# Nanobody interface review: an SCP2 domain from Nitrospirota

The binder covers a patch of helices, strand and loops where exposed hydrophobic side chains lie among charged and polar ones. This surface belongs to an SCP2 domain-containing protein from unclassified Nitrospirota, and the sequence may be one domain of it.

Target: MRIAPGSIHNLIFRFILNKTINKNQEVCKRLKEIKGKAFLLEADDIKRSYCFYVDDGSVKVDFDRKRRPDVIMQGDFDTFLRLFLHKEDADSLFFSRRLVIKGDIKTSVFFKNLLEHL

Starting nanobody (VHH): EVQLVESGGGLVQPGGSLRLSCAASGRTDGILLLGWFRQAPGKGRELVASISTPDDNTYYPDSVEGRFTISRDNAKRMVYLQMNSLRAEDTAVYYCAALAVLPDGDQETYWGQGTQVTVSS

Folding the sequences together gives this model.
């Protein structure tokens, strides 16, 4: 597999997911409830997006962008970083509209609550 | 559009309790999150409690966990914040907030005008 400059962002994203979501055993148990769901994170300020999907009890980066997202999250890159590093709770970001989630209601609520457990 | 009106603020001694109320009116059927924020003098506005709909999942930051409880009465369109074991650092203006999904799929946040809570000997 060839790694282009844009692909380095996905490798860093994979590292972040592994150190945050995939490391958390309680979150991984809850991930089984949404196996197969795909997520698109749009970092508007840097004009980049990141895709991941839920495997059996973990999340994996979708390098090939083959999956239609069930949930789309929109915000600035710093907003996503603060969220994943547990520097700011998801509800504060939603109320301030620094983080917007689109998708079906059940999946969106589940993902929001998952983010609050990081 | 959602209108929010807070009430129940006042002066209370340290260790005391206070219950805030927030009446919601207007187009409330699209609300996803309800919450209470506070803003102390010279500080930013911070979330102190939230409740998601319809599952009633709650969240509290460490600073108020175990002392504050958010609840709602959907039939009366009310949101409550029970504040126990109050401390001087809880002194702030408290704001009710609602995050709603509009018919076109956009999201909006609505804020009340705030109610003052003062914890002083």
């Amino acid at each position: 597999m060839r790694i282009a400059p844009g692909s380095i962002h996905n490798l860093i994203f994979r590292f972040i997911l592994n150190k945050t979501i995939n490391k958390n055993q309680e979150v991984c148990k809850r991930l089984k409830e949404i196996k197969g769901k795909a997520f698109l994170l749009e970092a508007d300020d840097i004009k980049r997006s990141y895709c991941f999907y839920v495997d059996d009890g973990s999340v994996k980066v979708d390098f090939d962008r083959k999956r239609r997202p069930d949930v789309i999250m929109q915000g600035d890159f710093d907003t996503f970083l603060r969220l994943f590093l547990h520097k700011e709770d998801a509800d504060s970001l939603f109320f301030s509209r620094r983080l917007v989630i689109k998708g079906d209601i059940k999946t969106s609520v589940f993902f929001k609550n998952l983010l609050e457990h990081l | 559009e959602v209108q929010l009106v807070e009430s129940g603020g006042g002066l209370v001694q340290p260790g005391g309790s206070l219950r805030l109320s927030c009446a919601a009116s207007g187009r409330t059927d699209g609300i996803l999150l309800l919450g209470w924020f506070r803003q102390a003098p010279g500080k930013g506005r911070e979330l102190v409690a939230s409740i998601s709909t319809p599952d009633d999942n709650t969240y509290y930051p460490d600073s108020v966990e175990g002392r504050f409880t958010i609840s709602r009465d959907n039939a009366k369109r009310m949101v409550y914040l029970q504040m126990n074991s109050l401390r001087a650092e809880d002194t702030a203006v408290y704001y009710c907030a609602a995050l709603a999904v509009l018919p076109d799929g956009d999201q909006e946040t609505y804020w009340g005008q705030g109610t003052q809570v003062t914890v002083s000997s």

Structures and outcomes alike are computed, with each verdict drawn from a predicted interface rather than an assay. Numbering runs sequentially along each chain and follows no antibody scheme. Each variant makes one replacement in the reference, the best design so far, which changes only where stated.

## 1. Binder Leu99, CDR3

Arginine in place of Leu99 is computed to be strongly unfavorable. The leucine rests against the target's Phe94 and Phe95, while the arginine variant cannot be placed reliably. A long, charged side chain probably suits this aromatic patch poorly.

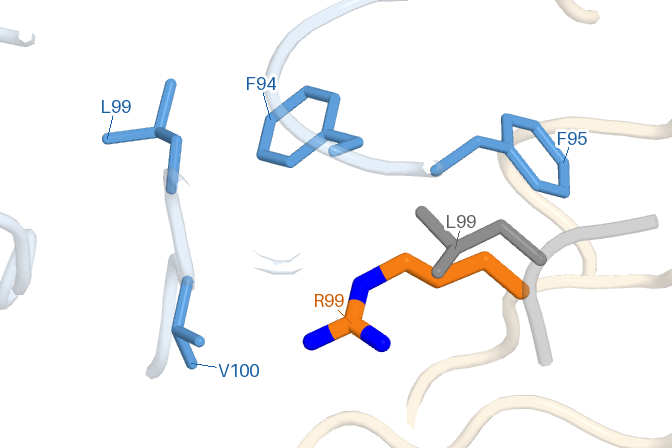
Arginine in place of Leu99 near target Phe94, Phe95, Leu99 and Val100, with the old side chain gray, the new one orange and target residues blue. Throughout, dashed lines are the polar contacts of just the one model drawn; only those that persist from model to model count as bonds in the text.

## 2. Binder Leu99, CDR3

With lysine in place of Leu99, the modelled interface deteriorates. Lysine keeps both target phenylalanines and hydrogen-bonds to the Phe94 backbone, but brings its positive charge close to the target's Arg97. Repulsion may outweigh the added bond.

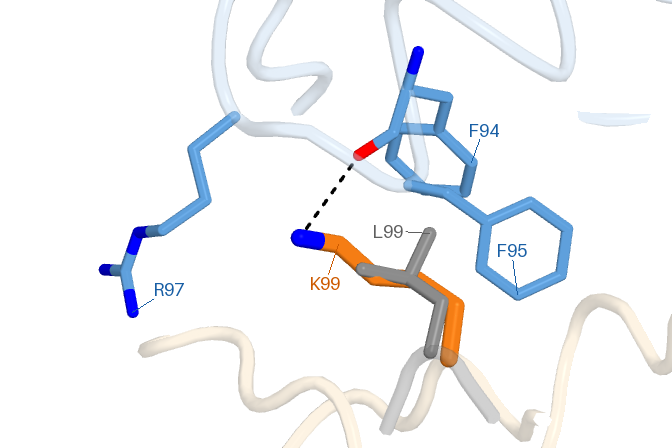
Lysine in place of Leu99, with target Phe94, Phe95 and Arg97.

## 3. Binder Ser50, CDR2

Tyrosine in place of Ser50 makes the modelled interface deteriorate sharply. Serine sits against the target's Asp91 and hydrogen-bonds to it. The variant has no dependable binding pose, which suggests too little room for a ring.

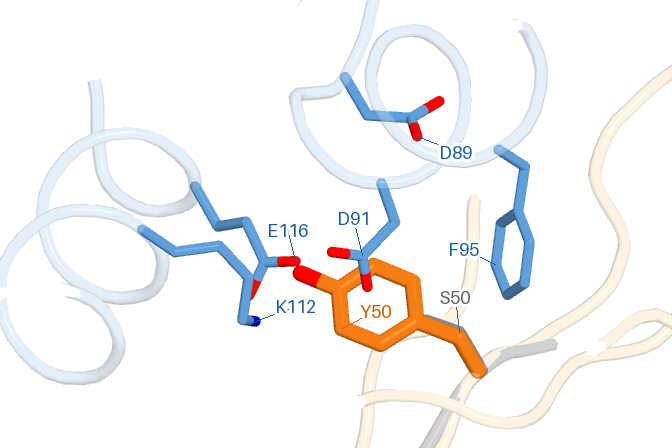
Tyrosine in place of Ser50, laid onto the reference pose, with target Asp89, Asp91, Phe95, Lys112 and Glu116.

## 4. Binder Asn57, CDR2

Threonine in place of Asn57 is computed to be favorable and becomes the reference. It keeps contact with the target's Asn113 but gives up a hydrogen bond to Glu116. New bonds join binder Ser52 to target Lys112 and binder Tyr59 to target Asp89, so the shorter side chain may let CDR2 settle better.

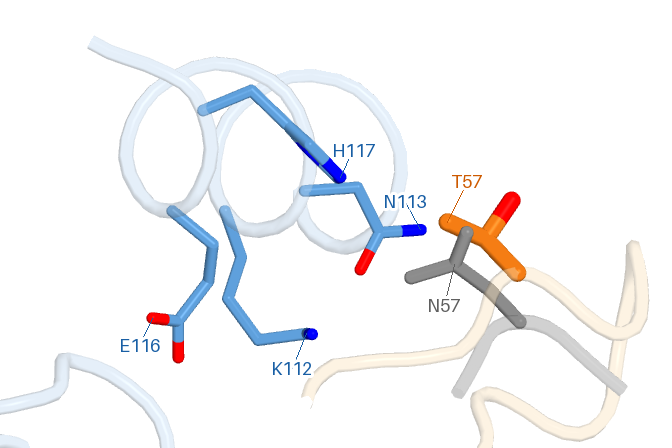
Threonine in place of Asn57, with target Lys112, Asn113, Glu116 and His117.

## 5. Binder Leu32, CDR1

With phenylalanine in place of Leu32, the modelled interface improves, and the replacement is carried forward. Leucine only grazes the target's Ile105, whereas the ring lies against Ile105 and Val109, plausibly covering more hydrophobic surface. Binder Leu33 also reaches target Lys112, and binder Gln107 meets target Ile101.

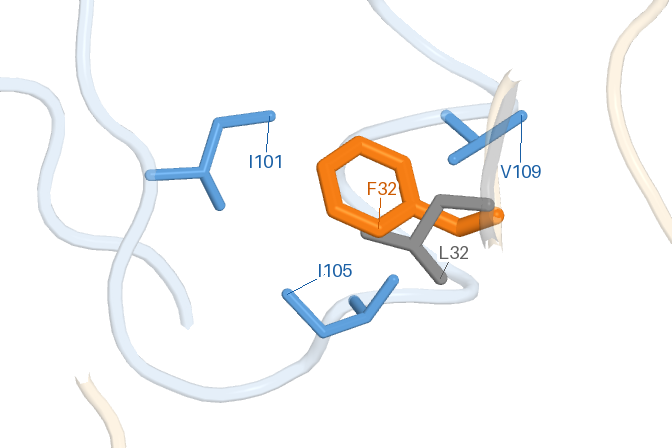
Phenylalanine in place of Leu32, with target Ile101, Ile105 and Val109.

## 6. Binder Leu33, CDR1

Valine in place of Leu33 is computed to be unfavorable. Leucine spans the target's Asp91, Phe95 and Lys112, but valine retains only Phe95, which binder Leu47 no longer touches. The position seems to need leucine's reach.

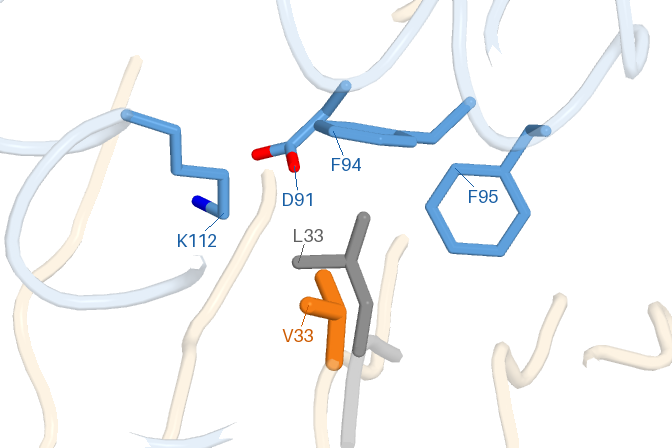
Valine in place of Leu33, with target Asp91, Phe94, Phe95 and Lys112.

## 7. Binder Leu99, CDR3

Valine in place of Leu99 improves the modelled interface, giving a new reference. Both side chains contact the target's Phe94 and Phe95. Binder Phe32 now reaches Phe94 too, and binder Gln107 bonds to the backbone of target Leu99, although binder Leu33 and Tyr59 shed some contacts. A compact nonpolar residue may let its neighbors approach more closely.

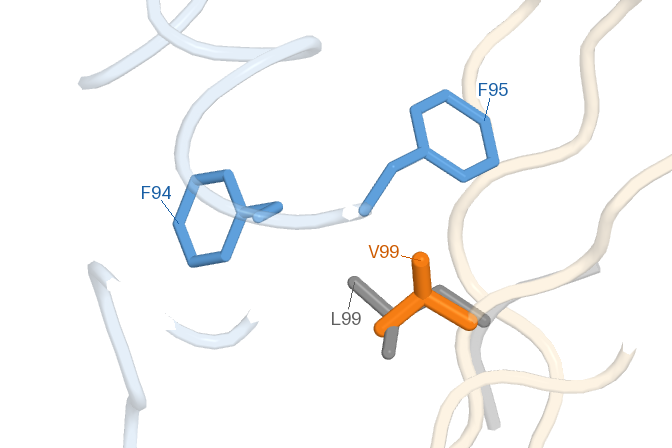
Valine in place of Leu99, with target Phe94 and Phe95.

## 8. Binder Leu33, CDR1

The modelled interface deteriorates badly with proline in place of Leu33. Proline keeps the target's Asp91 and Phe95 but loses Phe94. Binder Phe32 leaves target Ile105, and binder Ser52 and Thr57 leave target Asn113. Like valine, proline lacks reach, and it may also distort the backbone.

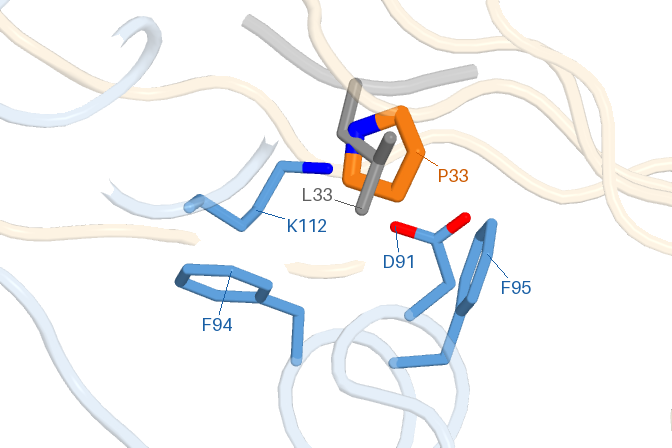
Proline in place of Leu33, with target Asp91, Phe94, Phe95 and Lys112.

## 9. Binder Thr53, CDR2

Aspartate in place of Thr53 leaves the modelled interface essentially unchanged. Either residue only brushes the target's Val109, so the charge probably lies too far out to matter. A new hydrogen bond from binder Thr57 to target Asn113 brings no clear benefit.

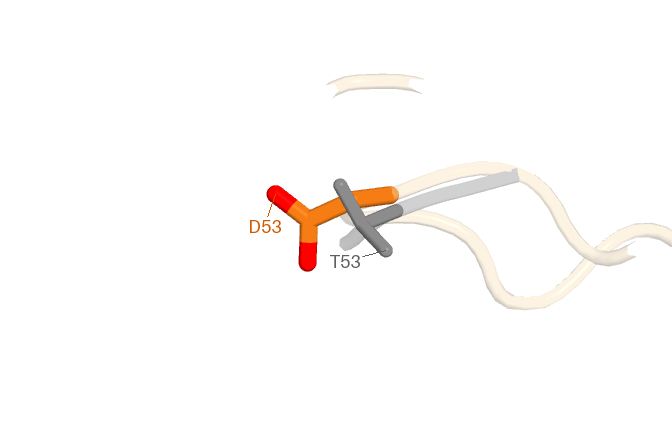
Aspartate in place of Thr53, with no target residue close enough to be drawn.

## 10. Binder Gly35, CDR1

For valine in place of Gly35, the computed effect is unfavorable. Glycine lies just within reach of the target's Phe95, while valine makes no lasting contact. Binder Leu33 and Leu47 lose Phe95, and binder Val99 loses Phe94, suggesting that the added bulk disturbs the seat for these rings.

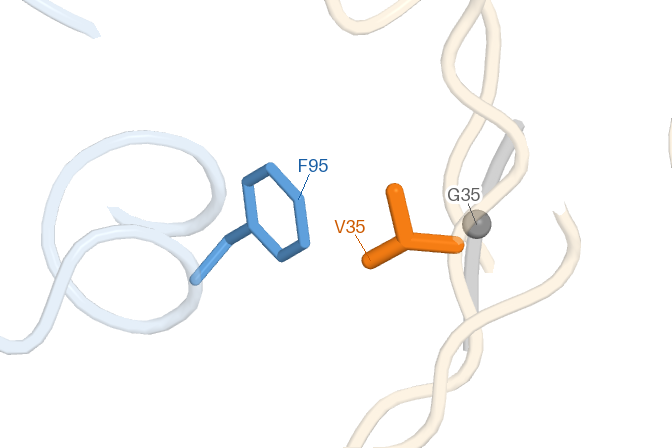
Valine in place of Gly35, with target Phe95.

## 11. Binder Phe32, CDR1

With leucine back in place of Phe32, the modelled interface deteriorates. The ring touches the target's Phe94, Ile101, Ile105 and Val109, whereas leucine holds only Ile105 and Val109. This agrees with variant 5: the broader side chain appears to bridge the patch better.

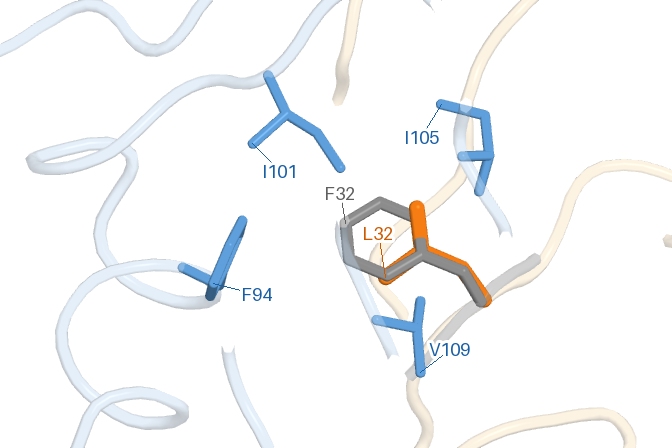
Leucine in place of Phe32, with target Phe94, Ile101, Ile105 and Val109.

## 12. Binder Ala97, CDR3

Tryptophan in place of Ala97 is computed to be highly unfavorable. It keeps alanine's contact with the target's Phe95 and adds Asp91, but the binder shifts. Binder Leu33 and Leu47 come off Phe95, and binder Phe32 off Phe94. The indole probably takes up space the target needs.

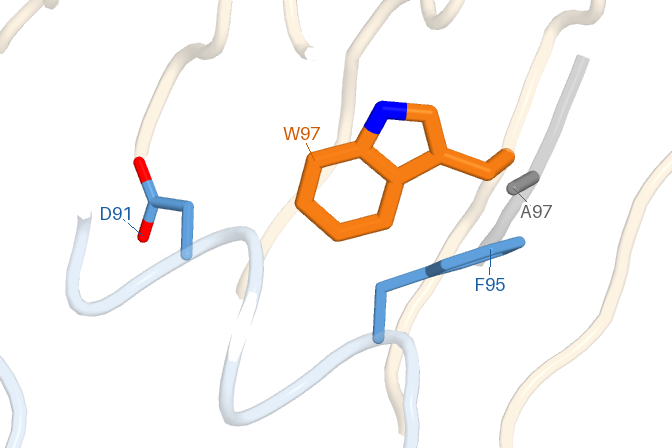
Tryptophan in place of Ala97, with target Asp91 and Phe95.

## 13. Binder Tyr59, CDR2

Tryptophan in place of Tyr59 is computed to be about neutral. It preserves contact with the target's Asp89 and extends to Glu116. This acidic edge seems to accept either ring without rewarding the larger one.

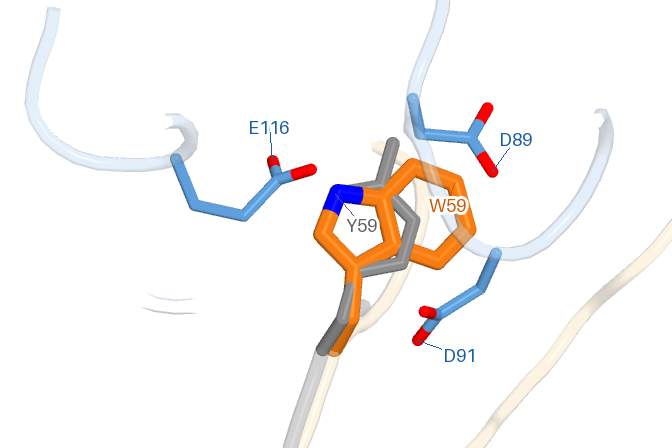
Tryptophan in place of Tyr59, with target Asp89, Asp91 and Glu116.

## 14. Binder Glu108, CDR3

The modelled interface holds steady with glutamine in place of Glu108. The salt bridge to the target's Arg97 disappears, and glutamine finds no stable partner. The pair may contribute little, as is common for salt bridges exposed to water.

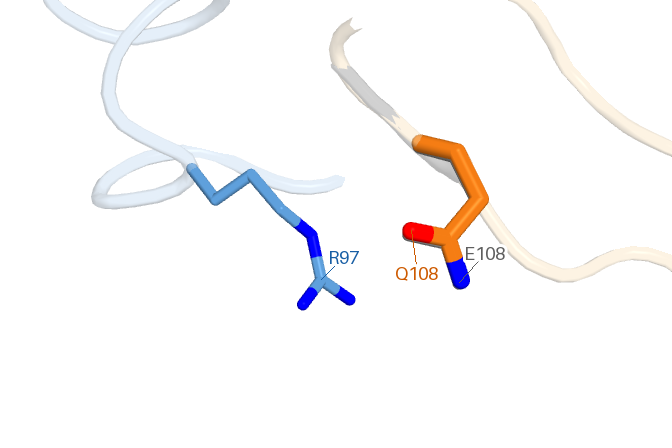
Glutamine in place of Glu108, with target Arg97.

## 15. Binder Leu34, CDR1

Proline in place of Leu34 causes a large deterioration in the modelled interface. Both residues merely skim the target's Phe95, so direct contact does not explain it. Binder Phe32 loses target Phe94 and binder Asp55 its bond to target Asn113, though binder Tyr59 gains contacts. Proline, lacking a backbone NH, may disrupt the structure supporting the loops.

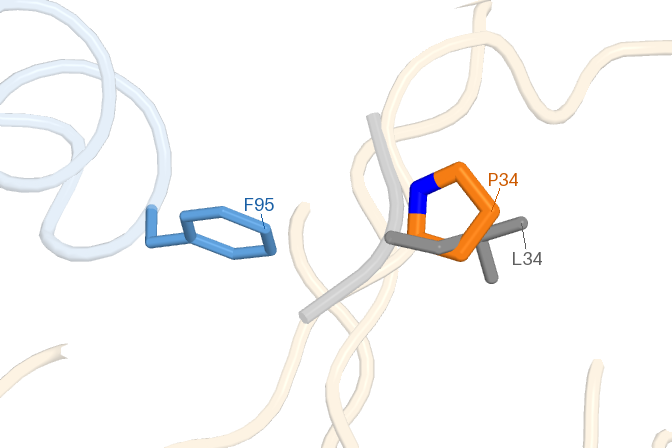
Proline in place of Leu34, with target Phe95.

## 16. Binder Gln107, CDR3

Threonine in place of Gln107 is computed to be unfavorable. Glutamine hydrogen-bonds to the backbone of the target's Leu99 and Ile101 and leans on Val100. Threonine, apparently too short for this, bonds through its own backbone to target Arg97. Binder Phe32 also loses target Phe94, and a new salt bridge from binder Asp106 to target Lys102 does not compensate.

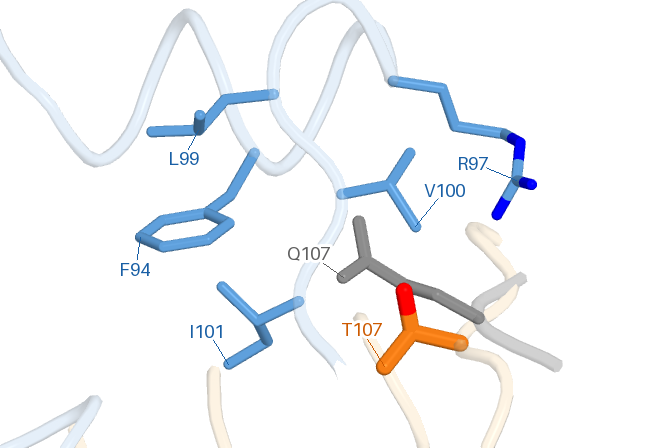
Threonine in place of Gln107, with target Phe94, Arg97, Leu99, Val100 and Ile101.

## 17. Binder Gly105, CDR3

Asparagine in place of Gly105 makes little difference to the modelled interface. Glycine is marginally in touch with the target's Ile101 and Lys102, and asparagine engages nothing consistently, so it probably faces solvent.

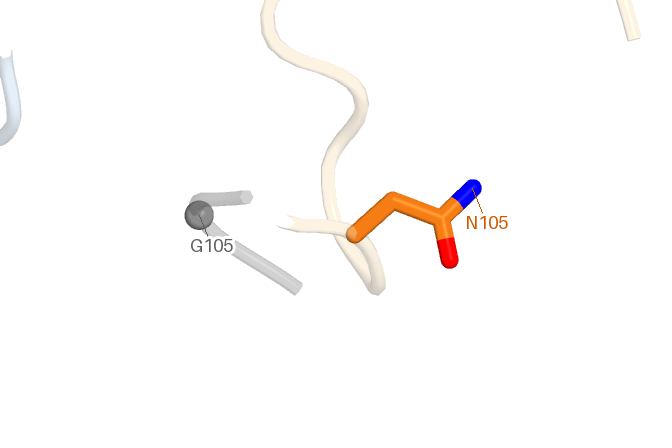
Asparagine in place of Gly105, with the old binder laid onto the new pose and no target residue close enough to be drawn.

## 18. Binder Ser52, CDR2

With glutamine in place of Ser52, the modelled interface deteriorates markedly. Serine's hydrogen bonds to the target's Lys112 and Asn113 give way to a contact with Val109. Binder Asp55 and Thr57 also lose Asn113, as though the longer side chain pushes CDR2 off the helix.

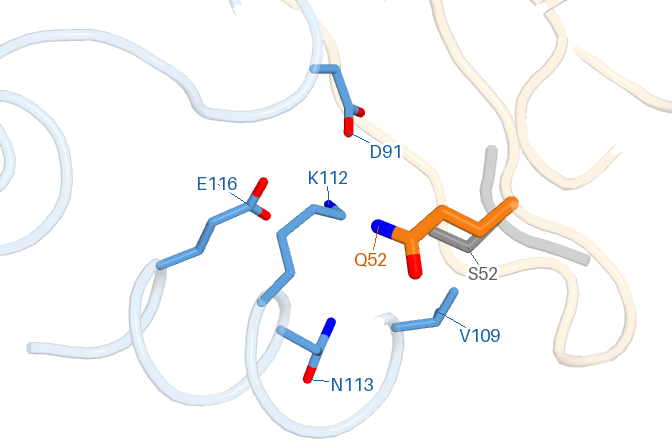
Glutamine in place of Ser52, with target Asp91, Val109, Lys112, Asn113 and Glu116.

## 19. Binder Val101, CDR3

Isoleucine in place of Val101 has no appreciable computed effect. Both rest against the target's Ile105, and the extra carbon finds no new partner.

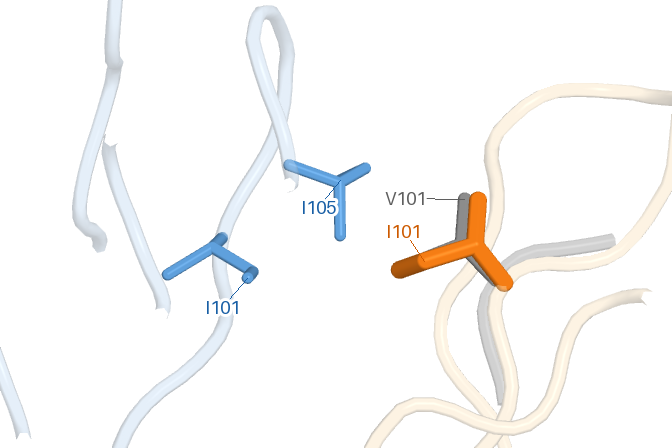
Isoleucine in place of Val101, with target Ile101 and Ile105.

## The resulting design

The best design is variant 7, carrying threonine in place of Asn57, phenylalanine in place of Leu32 and valine in place of Leu99. Its interface is confidently predicted and computed to be far more favorable than the starting one.

Final sequence: EVQLVESGGGLVQPGGSLRLSCAASGRTDGIFLLGWFRQAPGKGRELVASISTPDDTTYYPDSVEGRFTISRDNAKRMVYLQMNSLRAEDTAVYYCAAVAVLPDGDQETYWGQGTQVTVSS

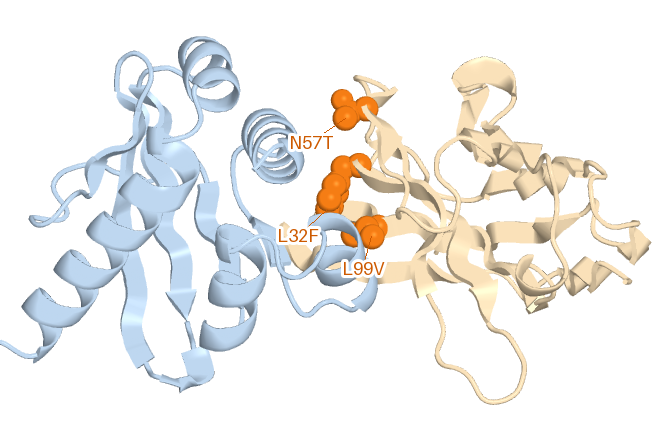
The final complex, with the target pale blue, the binder pale orange and the side chains that differ from the start as orange spheres.

## What the target wants

The predictions favor a close nonpolar fit around the target's Phe94 and Phe95. On the binder, this means leucine at 33, compact valine at 99 and small residues at 35 and 97, with phenylalanine at 32 extending to target Ile101, Ile105 and Val109. Binder Phe37, Leu47 and Thr109 also contact Phe95, but are untested.

Around this core, the predictions favor short polar binder residues: Ser50 facing target Asp91, Ser52 facing Lys112 and Asn113, and Thr57 beside Asn113. Binder Gln107 supplies a longer reach to the backbone of the target's strand. Binder positions 53, 59, 101, 105 and 108 tolerate the replacements tried, without clear gain.

The changes to avoid on the binder, by these predictions, are positive charge at 99, added bulk at 35, 50, 52 or 97, shorter side chains at 32, 33 or 107, and proline at 33 or 34.